The target was an FMN-binding negative transcriptional regulator from Sphingomonas, possibly a single domain of it.

Target sequence: MHPNPAFRWIDDPALRAFISNASFAIIAIVVEGRVMTAQAPLVFDAEGNPAFHLARANPVVPHLDGGPVLATILGEHGYISPDWYGTADQVPTWNYRLVEIEGVARRLDEAGLIDQLDRLSATQEALLAPKTAWTREKMAPARFGAMTRAITGFAIEAATIRGTAKLGQNKSAAEAAGAIAGLRALGRHALAAEMETAR

Starting nanobody, numbered sequentially along the chain: QVQLQESGGGLVQPGGSLRLSCTASESGDIIASMGWYRQISGKERELVARINLIYSSIDYSDSVKGRFTITRDNTKNTVYLQMNSLKRGDTAVYYCNAIIFRNYQNENIWGQGTQVTVSS

The two are predicted to dock like this:
């Protein structure tokens, strides 16, 4: 996490909404001194634990259950030229949003895996309104069964959720406006909007 | 539960302008997205404009790009749709939509709709 308190993102409901909607995580574990990673979308289960699934053949799968895990979700990010601030003695930097999730992985049983799949699709399909949401009822039962046998699910229990929102909050209004204008001139509207919202 | 209060519809001549407003009630729920959809008579409901508050992105349908602008007032949980250069084909019921994050899930909330009529 970034050490500057000005960039600490501590609004827990907002962090959880970000996880559920941005969702795609890099999941890291340590096995015999070596860092291993997997990539998967996260969604919360009914108890509020982040949950994911991986292909059963993924090399991290045999090592996850009962072990510590770190999941990271990177949001908008980009380079900020010091020239955009309009003041002297500025330095180049990157602005970004990021969430870290640290806890202990627990392997899900079949019901837990099915719940994770249903929650993930429901969460993502809600973003596609007004389209009628896809549900697994559109899958043949045999195909669904084959899919669930090829994957394994995990929950991250006892999770600590931490966020960083480094969006120029430490700059004056004029300095931030200059950087926002620089980003918009390059077509980086999403990061510019995040800087505006953070003020 | 979040409720949406819409206003600003009405009758306007072609080439005219209207501004729609939608306010989400306070509930403690996080709003992930707010936007406007419309239903032209005899057609399915379609996207007009949307602000994703998680990714900080804005989407417009091709049919309104350059004519309509969506903006947000964070302090009031309100989005506005400025509709300029209105055409007869813009006649529809316009619905405010919000996606809220509640009980660890996304939920779609819809307004009651407001009629916009473009007629000479």
């Amino acid at each position: 996490m970034h050490p500057n308190p000005a960039f600490r993102w501590i609004d827990d409901p907002a962090l959880r909404a970000f996880i559920s909607n941005a969702s795609f995580a890099i999941i890291a574990i340590v096995v015999e001194g070596r860092v291993m990673t997997a990539q998967a979308p996260l969604v919360f289960d009914a108890e509020g634990n982040p949950a994911f699934h991986l292909a059963r053949a993924n090399p991290v799968v045999p090592h996850l259950d009962g072990g510590p895990v770190l999941a990271t979700i990177l949001g908008e990010h980009g380079y900020i030229s010091p020239d955009w601030y309009g003041t002297a003695d500025q330095v180049p930097t990157w602005n970004y949003r990021l969430v870290e999730i640290e806890g202990v992985a627990r392997r899900l049983d079949e019901a837990g895996l099915i719940d994770q799949l249903d929650r993930l699709s429901a969460t993502q399909e809600a973003l596609l309104a007004p389209k009628t949401a896809w549900t697994r009822e559109k899958m043949a039962p045999a195909r669904f069964g084959a899919m669930t046998r090829a994957i394994t699910g995990f929950a991250i229990e006892a999770a600590t959720i931490r966020g960083t929102a480094k969006l120029g909050q430490n700059k004056s209004a004029a300095e931030a406006a200059g950087a926002i204008a620089g980003l918009r001139a390059l077509g980086r509207h999403a990061l510019a909007a995040e800087m505006e919202t953070a003020r | 539960q979040v409720q949406l209060q819409e206003s600003g519809g009405g009758l306007v001549q072609p080439g005219g302008s209207l501004r729609l407003s939608c306010t989400a009630s306070e509930s403690g729920d996080i709003i992930a997205s707010m936007g406007w959809y419309r239903q032209i008579s005899g057609k399915e409901r379609e996207l007009v404009a949307r602000i994703n508050l998680i990714y900080s992105s804005i989407d417009y349908s091709d049919s309104v790009k350059g004519r309509f602008t969506i903006t947000r007032d964070n302090t009031k949980n309100t989005v506005y749709l400025q509709m300029n250069s209105l055409k007869r084909g813009d006649t529809a019921v316009y619905y405010c939509n919000a996606i809220i994050f509640r009980n660890y899930q996304n939920e779609n909330i819809w307004g009651q709709g407001t009629q916009v009529t473009v007629s000479s």

All structures and outcomes here were computed predictions, and none came from a laboratory measurement.

The first mutant carried Y55I in the binder's CDR2, where the tyrosine had rested against target N21 and A22 and hydrogen-bonded to their backbone. The replacement brought a gain in predicted affinity and became the current lead. I55 lay against target F18 and A22, while binder I30 lost contact with target A14. A nonpolar fit beside F18 apparently outweighed the lost hydrogen bonds.

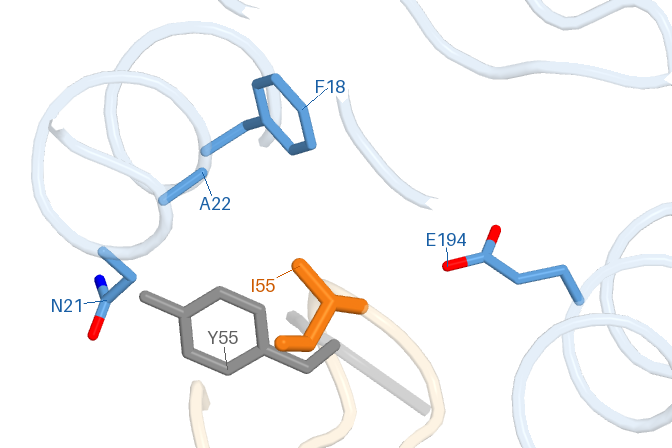
Y55I, with the old side chain in gray, the new one in orange, and target F18, N21, A22 and E194 in blue. In every panel, a dashed line is a polar contact in that particular model; the text counts only contacts that most of the models share.

Y104K replaced a CDR3 tyrosine that had leaned on target F44 and G48. Versus the current lead, this mutant was predicted to be much the weaker binder. It could not be placed reliably on the target. A flexible, charged lysine was probably a poor substitute for a flat ring beside F44.

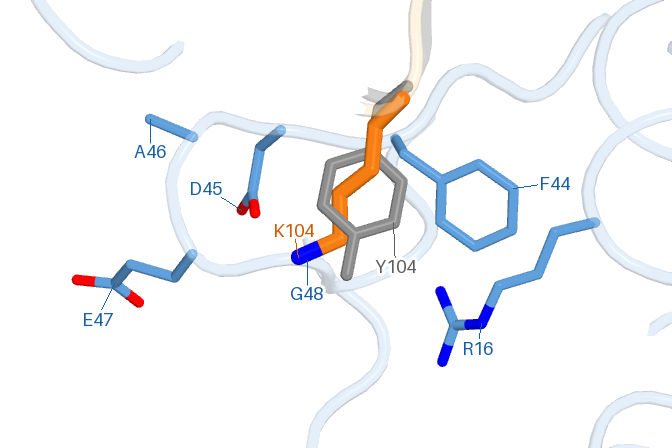
Y104K with target R16, F44 and G48.

N103E and N108W came together in CDR3. N103 had only grazed target R119, while N108 had hydrogen-bonded to the backbone of target A126. Relative to the current lead, modelled affinity was sharply lowered. E103 found no stable partner. W108 touched A126 and A129 without the hydrogen bond, and binder R45 and W110 both lost target P130. The bulky indole may have crowded that edge, although the two replacements were not tested separately.

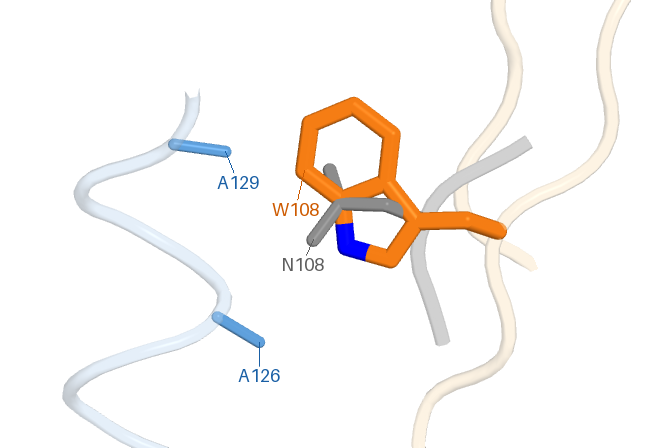
N108W with target A126 and A129.

I99Y changed a CDR3 isoleucine that had sat against target L127. The binder bearing it badly underperformed the current lead in the prediction. No dependable binding arrangement emerged, suggesting too little room for a tyrosine there.

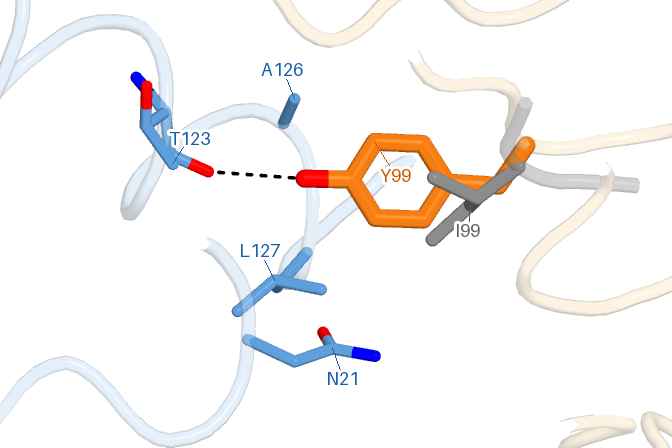
I99Y with target N21, T123, A126 and L127.

I54M altered a CDR2 residue that had touched target A17 and F18. It was predicted to leave the binder better able to bind, and the mutant became the current lead. M54 kept those contacts, reached target N21 and hydrogen-bonded through its backbone to target R97, while binder I30 regained A14. Flexible methionine may have fitted this surface more comfortably. However, I54 had also reached N21 and R97 in the starting design, so those contacts alone did not explain the gain.

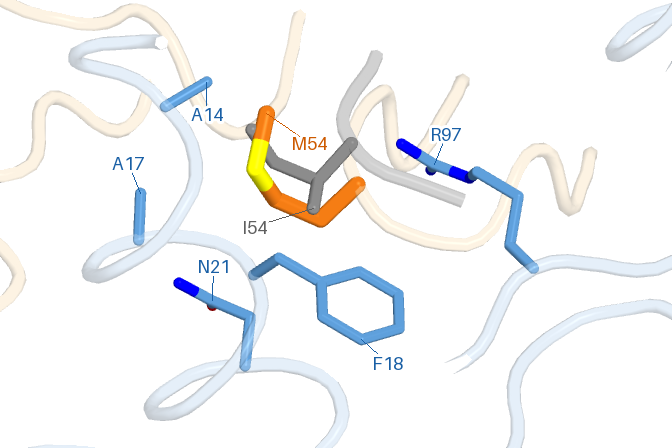
I54M with target A17, F18, N21 and R97.

The next mutant combined I30L with the reversion M54I. I30, in CDR1, had covered target P13, A14 and A17, while M54 had engaged A17, F18, N21 and R97. The result was a loss of predicted affinity. I54 kept the methionine's partners, but L30 missed P13, and binder N106 lost its hydrogen bond to N21. Because the reversion undid an earlier gain, the leucine could not be assigned the blame.

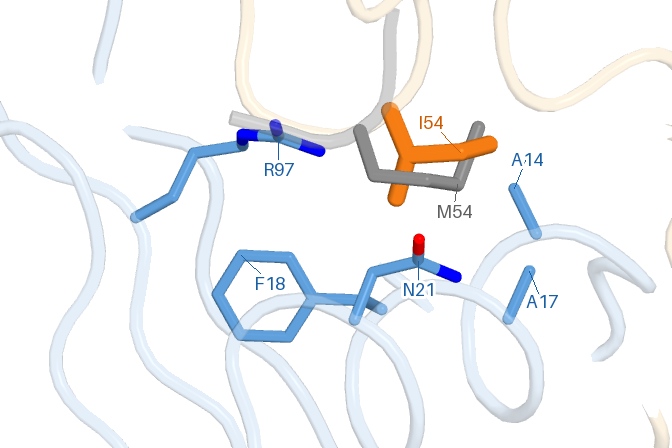
M54I with target A14, A17, F18, N21 and R97.

N106D and N108T replaced two CDR3 asparagines. N106 had touched target T123 and hydrogen-bonded to its backbone and to N21, and N108 had bonded to the backbone of A126. Against the current lead, this mutant was probably a far weaker binder. Its position on the target was uncertain. Aspartate lacks the amide's hydrogen-bond donor and threonine has a shorter reach, so either could have broken these links.

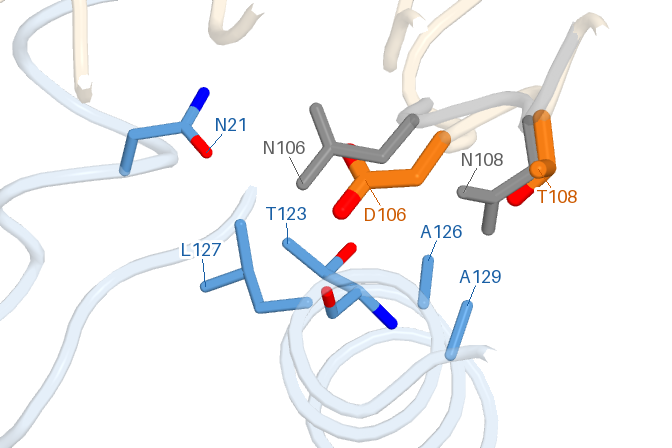
N106D and N108T laid onto the earlier design's pose, with target N21, T123 and A126.

F101A and Y104Q removed two CDR3 rings. F101 had contacted target R16, A17, S20 and F44, and Y104 had contacted R16, F44 and G48. Computed affinity fell far below that of the current lead. No convincing complex formed, plausibly because neither new side chain could cover the surface around R16 and F44.

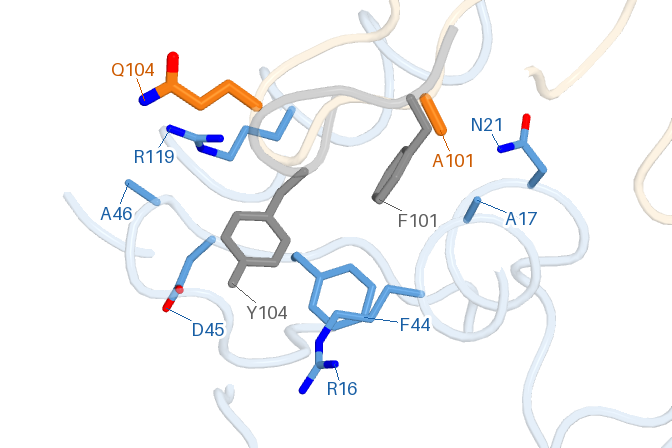
F101A and Y104Q laid onto the earlier design's pose, with target R16, A17 and F44.

I30D changed the CDR1 isoleucine lying over target P13, A14 and A17. The binder bearing it was predicted to perform far worse than the current lead. It had no reliable placement. Proline and alanine side chains offer nothing to compensate a carboxylate for losing water, which probably made the charge costly.

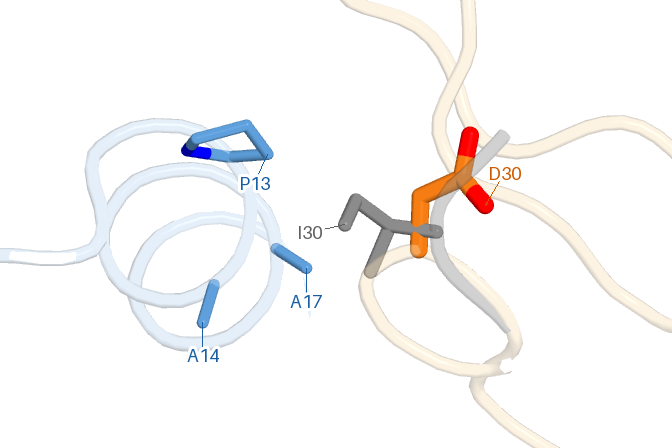
I30D with target P13, A14 and A17.

F101V replaced only the binder phenylalanine that had spanned target R16, A17, S20 and F44. The mutant was expected to be much less able to bind than the current lead. No trustworthy arrangement was found. Valine is also nonpolar, so the position seemed to need the ring's size or shape as well as its hydrophobicity.

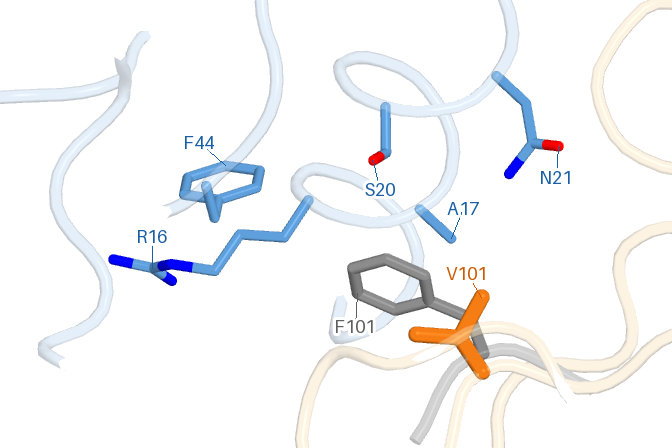
F101V laid onto the earlier design's pose, with target R16, A17, S20 and F44.

I99V and N106Y were made together in CDR3. I99 had touched target L127, and N106 had linked target N21 and T123. The pair gave a gain in predicted affinity, and both were carried into the current lead. V99 only brushed A126 and L127. Y106 lay against S20, N21, T123 and L127 and hydrogen-bonded to the backbones of A17 and N21 and to the N21 side chain. Binder N52 also gained a bond to N21. The tyrosine seemed to bridge two helical stretches, perhaps using room freed by the smaller valine, but neither replacement was isolated.

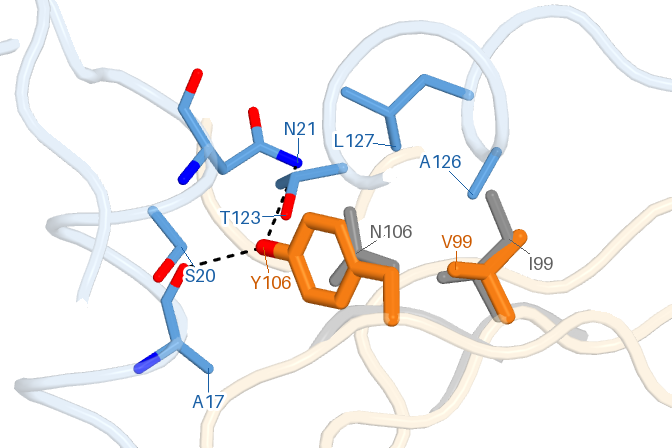
N106Y and I99V with target A17, S20, N21, T123 and L127.

R50F and S56L both fell in CDR2. R50 had skimmed target L127 and A129, while S56 had touched target A190 and E194 and hydrogen-bonded to the latter. Compared with the current lead, this mutant was predicted to bind far more weakly. The binder shifted, and L56 held no consistent contact. F50 settled on A129 and P130, binder L47 reached P130, and binder N52 bonded to the backbones of L127 and A129. Meanwhile, framework Y37 lost its contacts with A129 and P130, including a hydrogen bond. The new contacts apparently did not make up for those displaced.

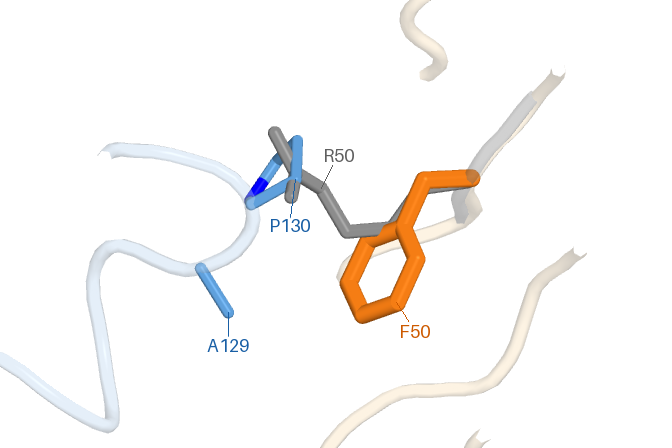
R50F, with the old binder laid onto the new pose, beside target A129 and P130.

S56P and Y106P replaced the binder serine bonded to target E194 and the tyrosine spanning N21, T123 and L127. Modelled affinity dropped steeply relative to the current lead. No credible complex was obtained. Each proline removed a hydrogen-bonding side chain and restricted the backbone, so either could have disturbed its loop.

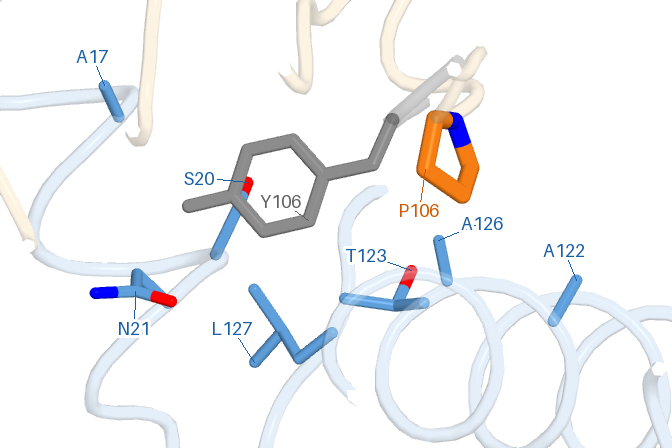
Y106P with target A17, S20, N21, T123 and L127.

S56Y and Y106I changed the same residues, the serine beside target A190 and E194 and the tyrosine bonded to A17 and N21. In the prediction, this binder fell well short of the current lead. Y56 spread across target R97, A190, A193, E194 and T197 without the serine's hydrogen bond, and I106 kept only S20 and T123. Binder F101 picked up F44, while I30 lost A14. Wider contact at position 56 seemingly could not offset the hydrogen bonds lost at both sites.

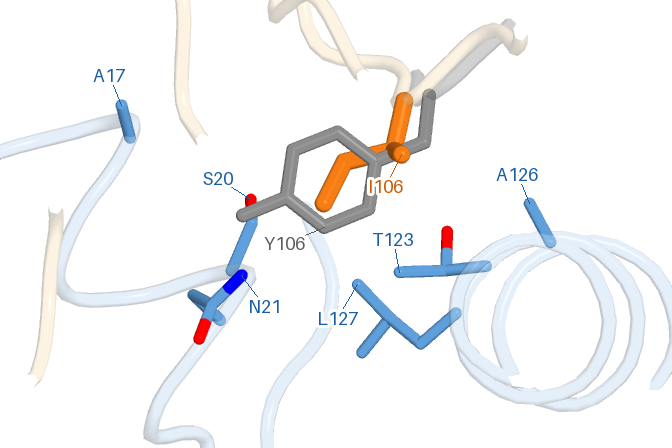
Y106I with target A17, S20, N21, T123 and L127.

M54V shortened the binder residue that had met target A17, F18, N21 and R97. It was predicted to leave the binder less able to bind than the current lead. V54 kept the same partners, but binder I30 lost A14, and S56 traded A190 for A193 and lost its bond to E194. Like isoleucine, valine branches close to the backbone, and this may have seated the loop less well than methionine did.

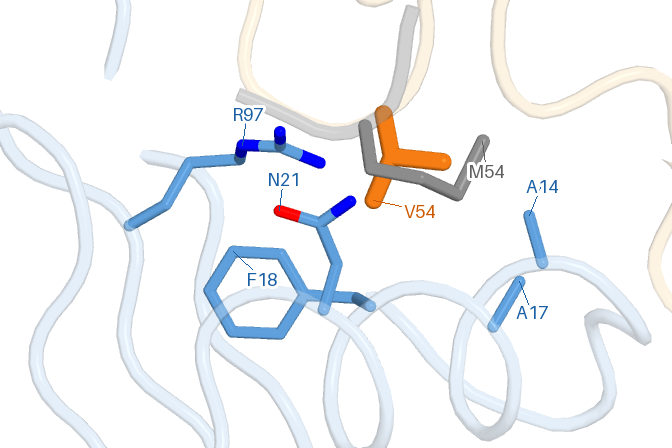
M54V with target A14, A17, F18, N21 and R97.

The best design overall carried I54M, Y55I, I99V and N106Y. It was predicted to bind far better than the starting nanobody, with a confidently modelled interface.

Final sequence: QVQLQESGGGLVQPGGSLRLSCTASESGDIIASMGWYRQISGKERELVARINLMISSIDYSDSVKGRFTITRDNTKNTVYLQMNSLKRGDTAVYYCNAVIFRNYQYENIWGQGTQVTVSS

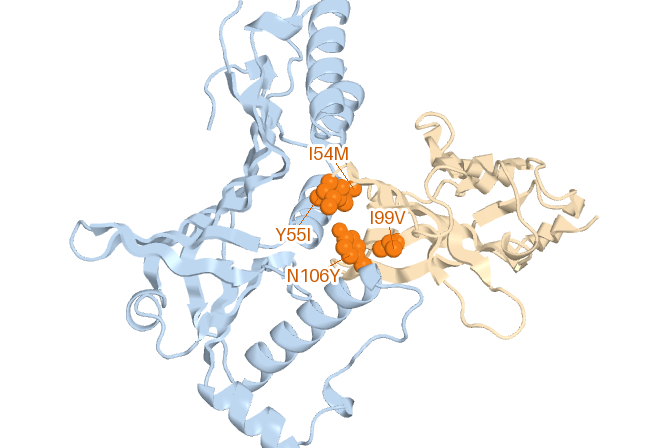
The final complex, with the target in pale blue, the binder in pale orange, and side chains that differ from the start as orange spheres.

For this target, the predictions favored nonpolar cover along the stretch from P13 to A22, using isoleucine at binder position 30, methionine at 54 and isoleucine at 55. They favored aromatic rings at binder positions 101 and 104, near target R16 and F44. Tyrosine at 106, paired with valine at 99, was the preferred way to connect target N21 with T123 and L127.

At the edges, they favored keeping binder S56 bonded to target E194, N108 bonded to A126, and framework Y37, R45 and W110 against P130, although the evidence there came only from paired replacements. They argued against aspartate at 30, lysine at 104, a small side chain at 101 and a bulky ring at 99, and against adding contact area at the expense of the hydrogen bonds made by positions 56, 106 and 108.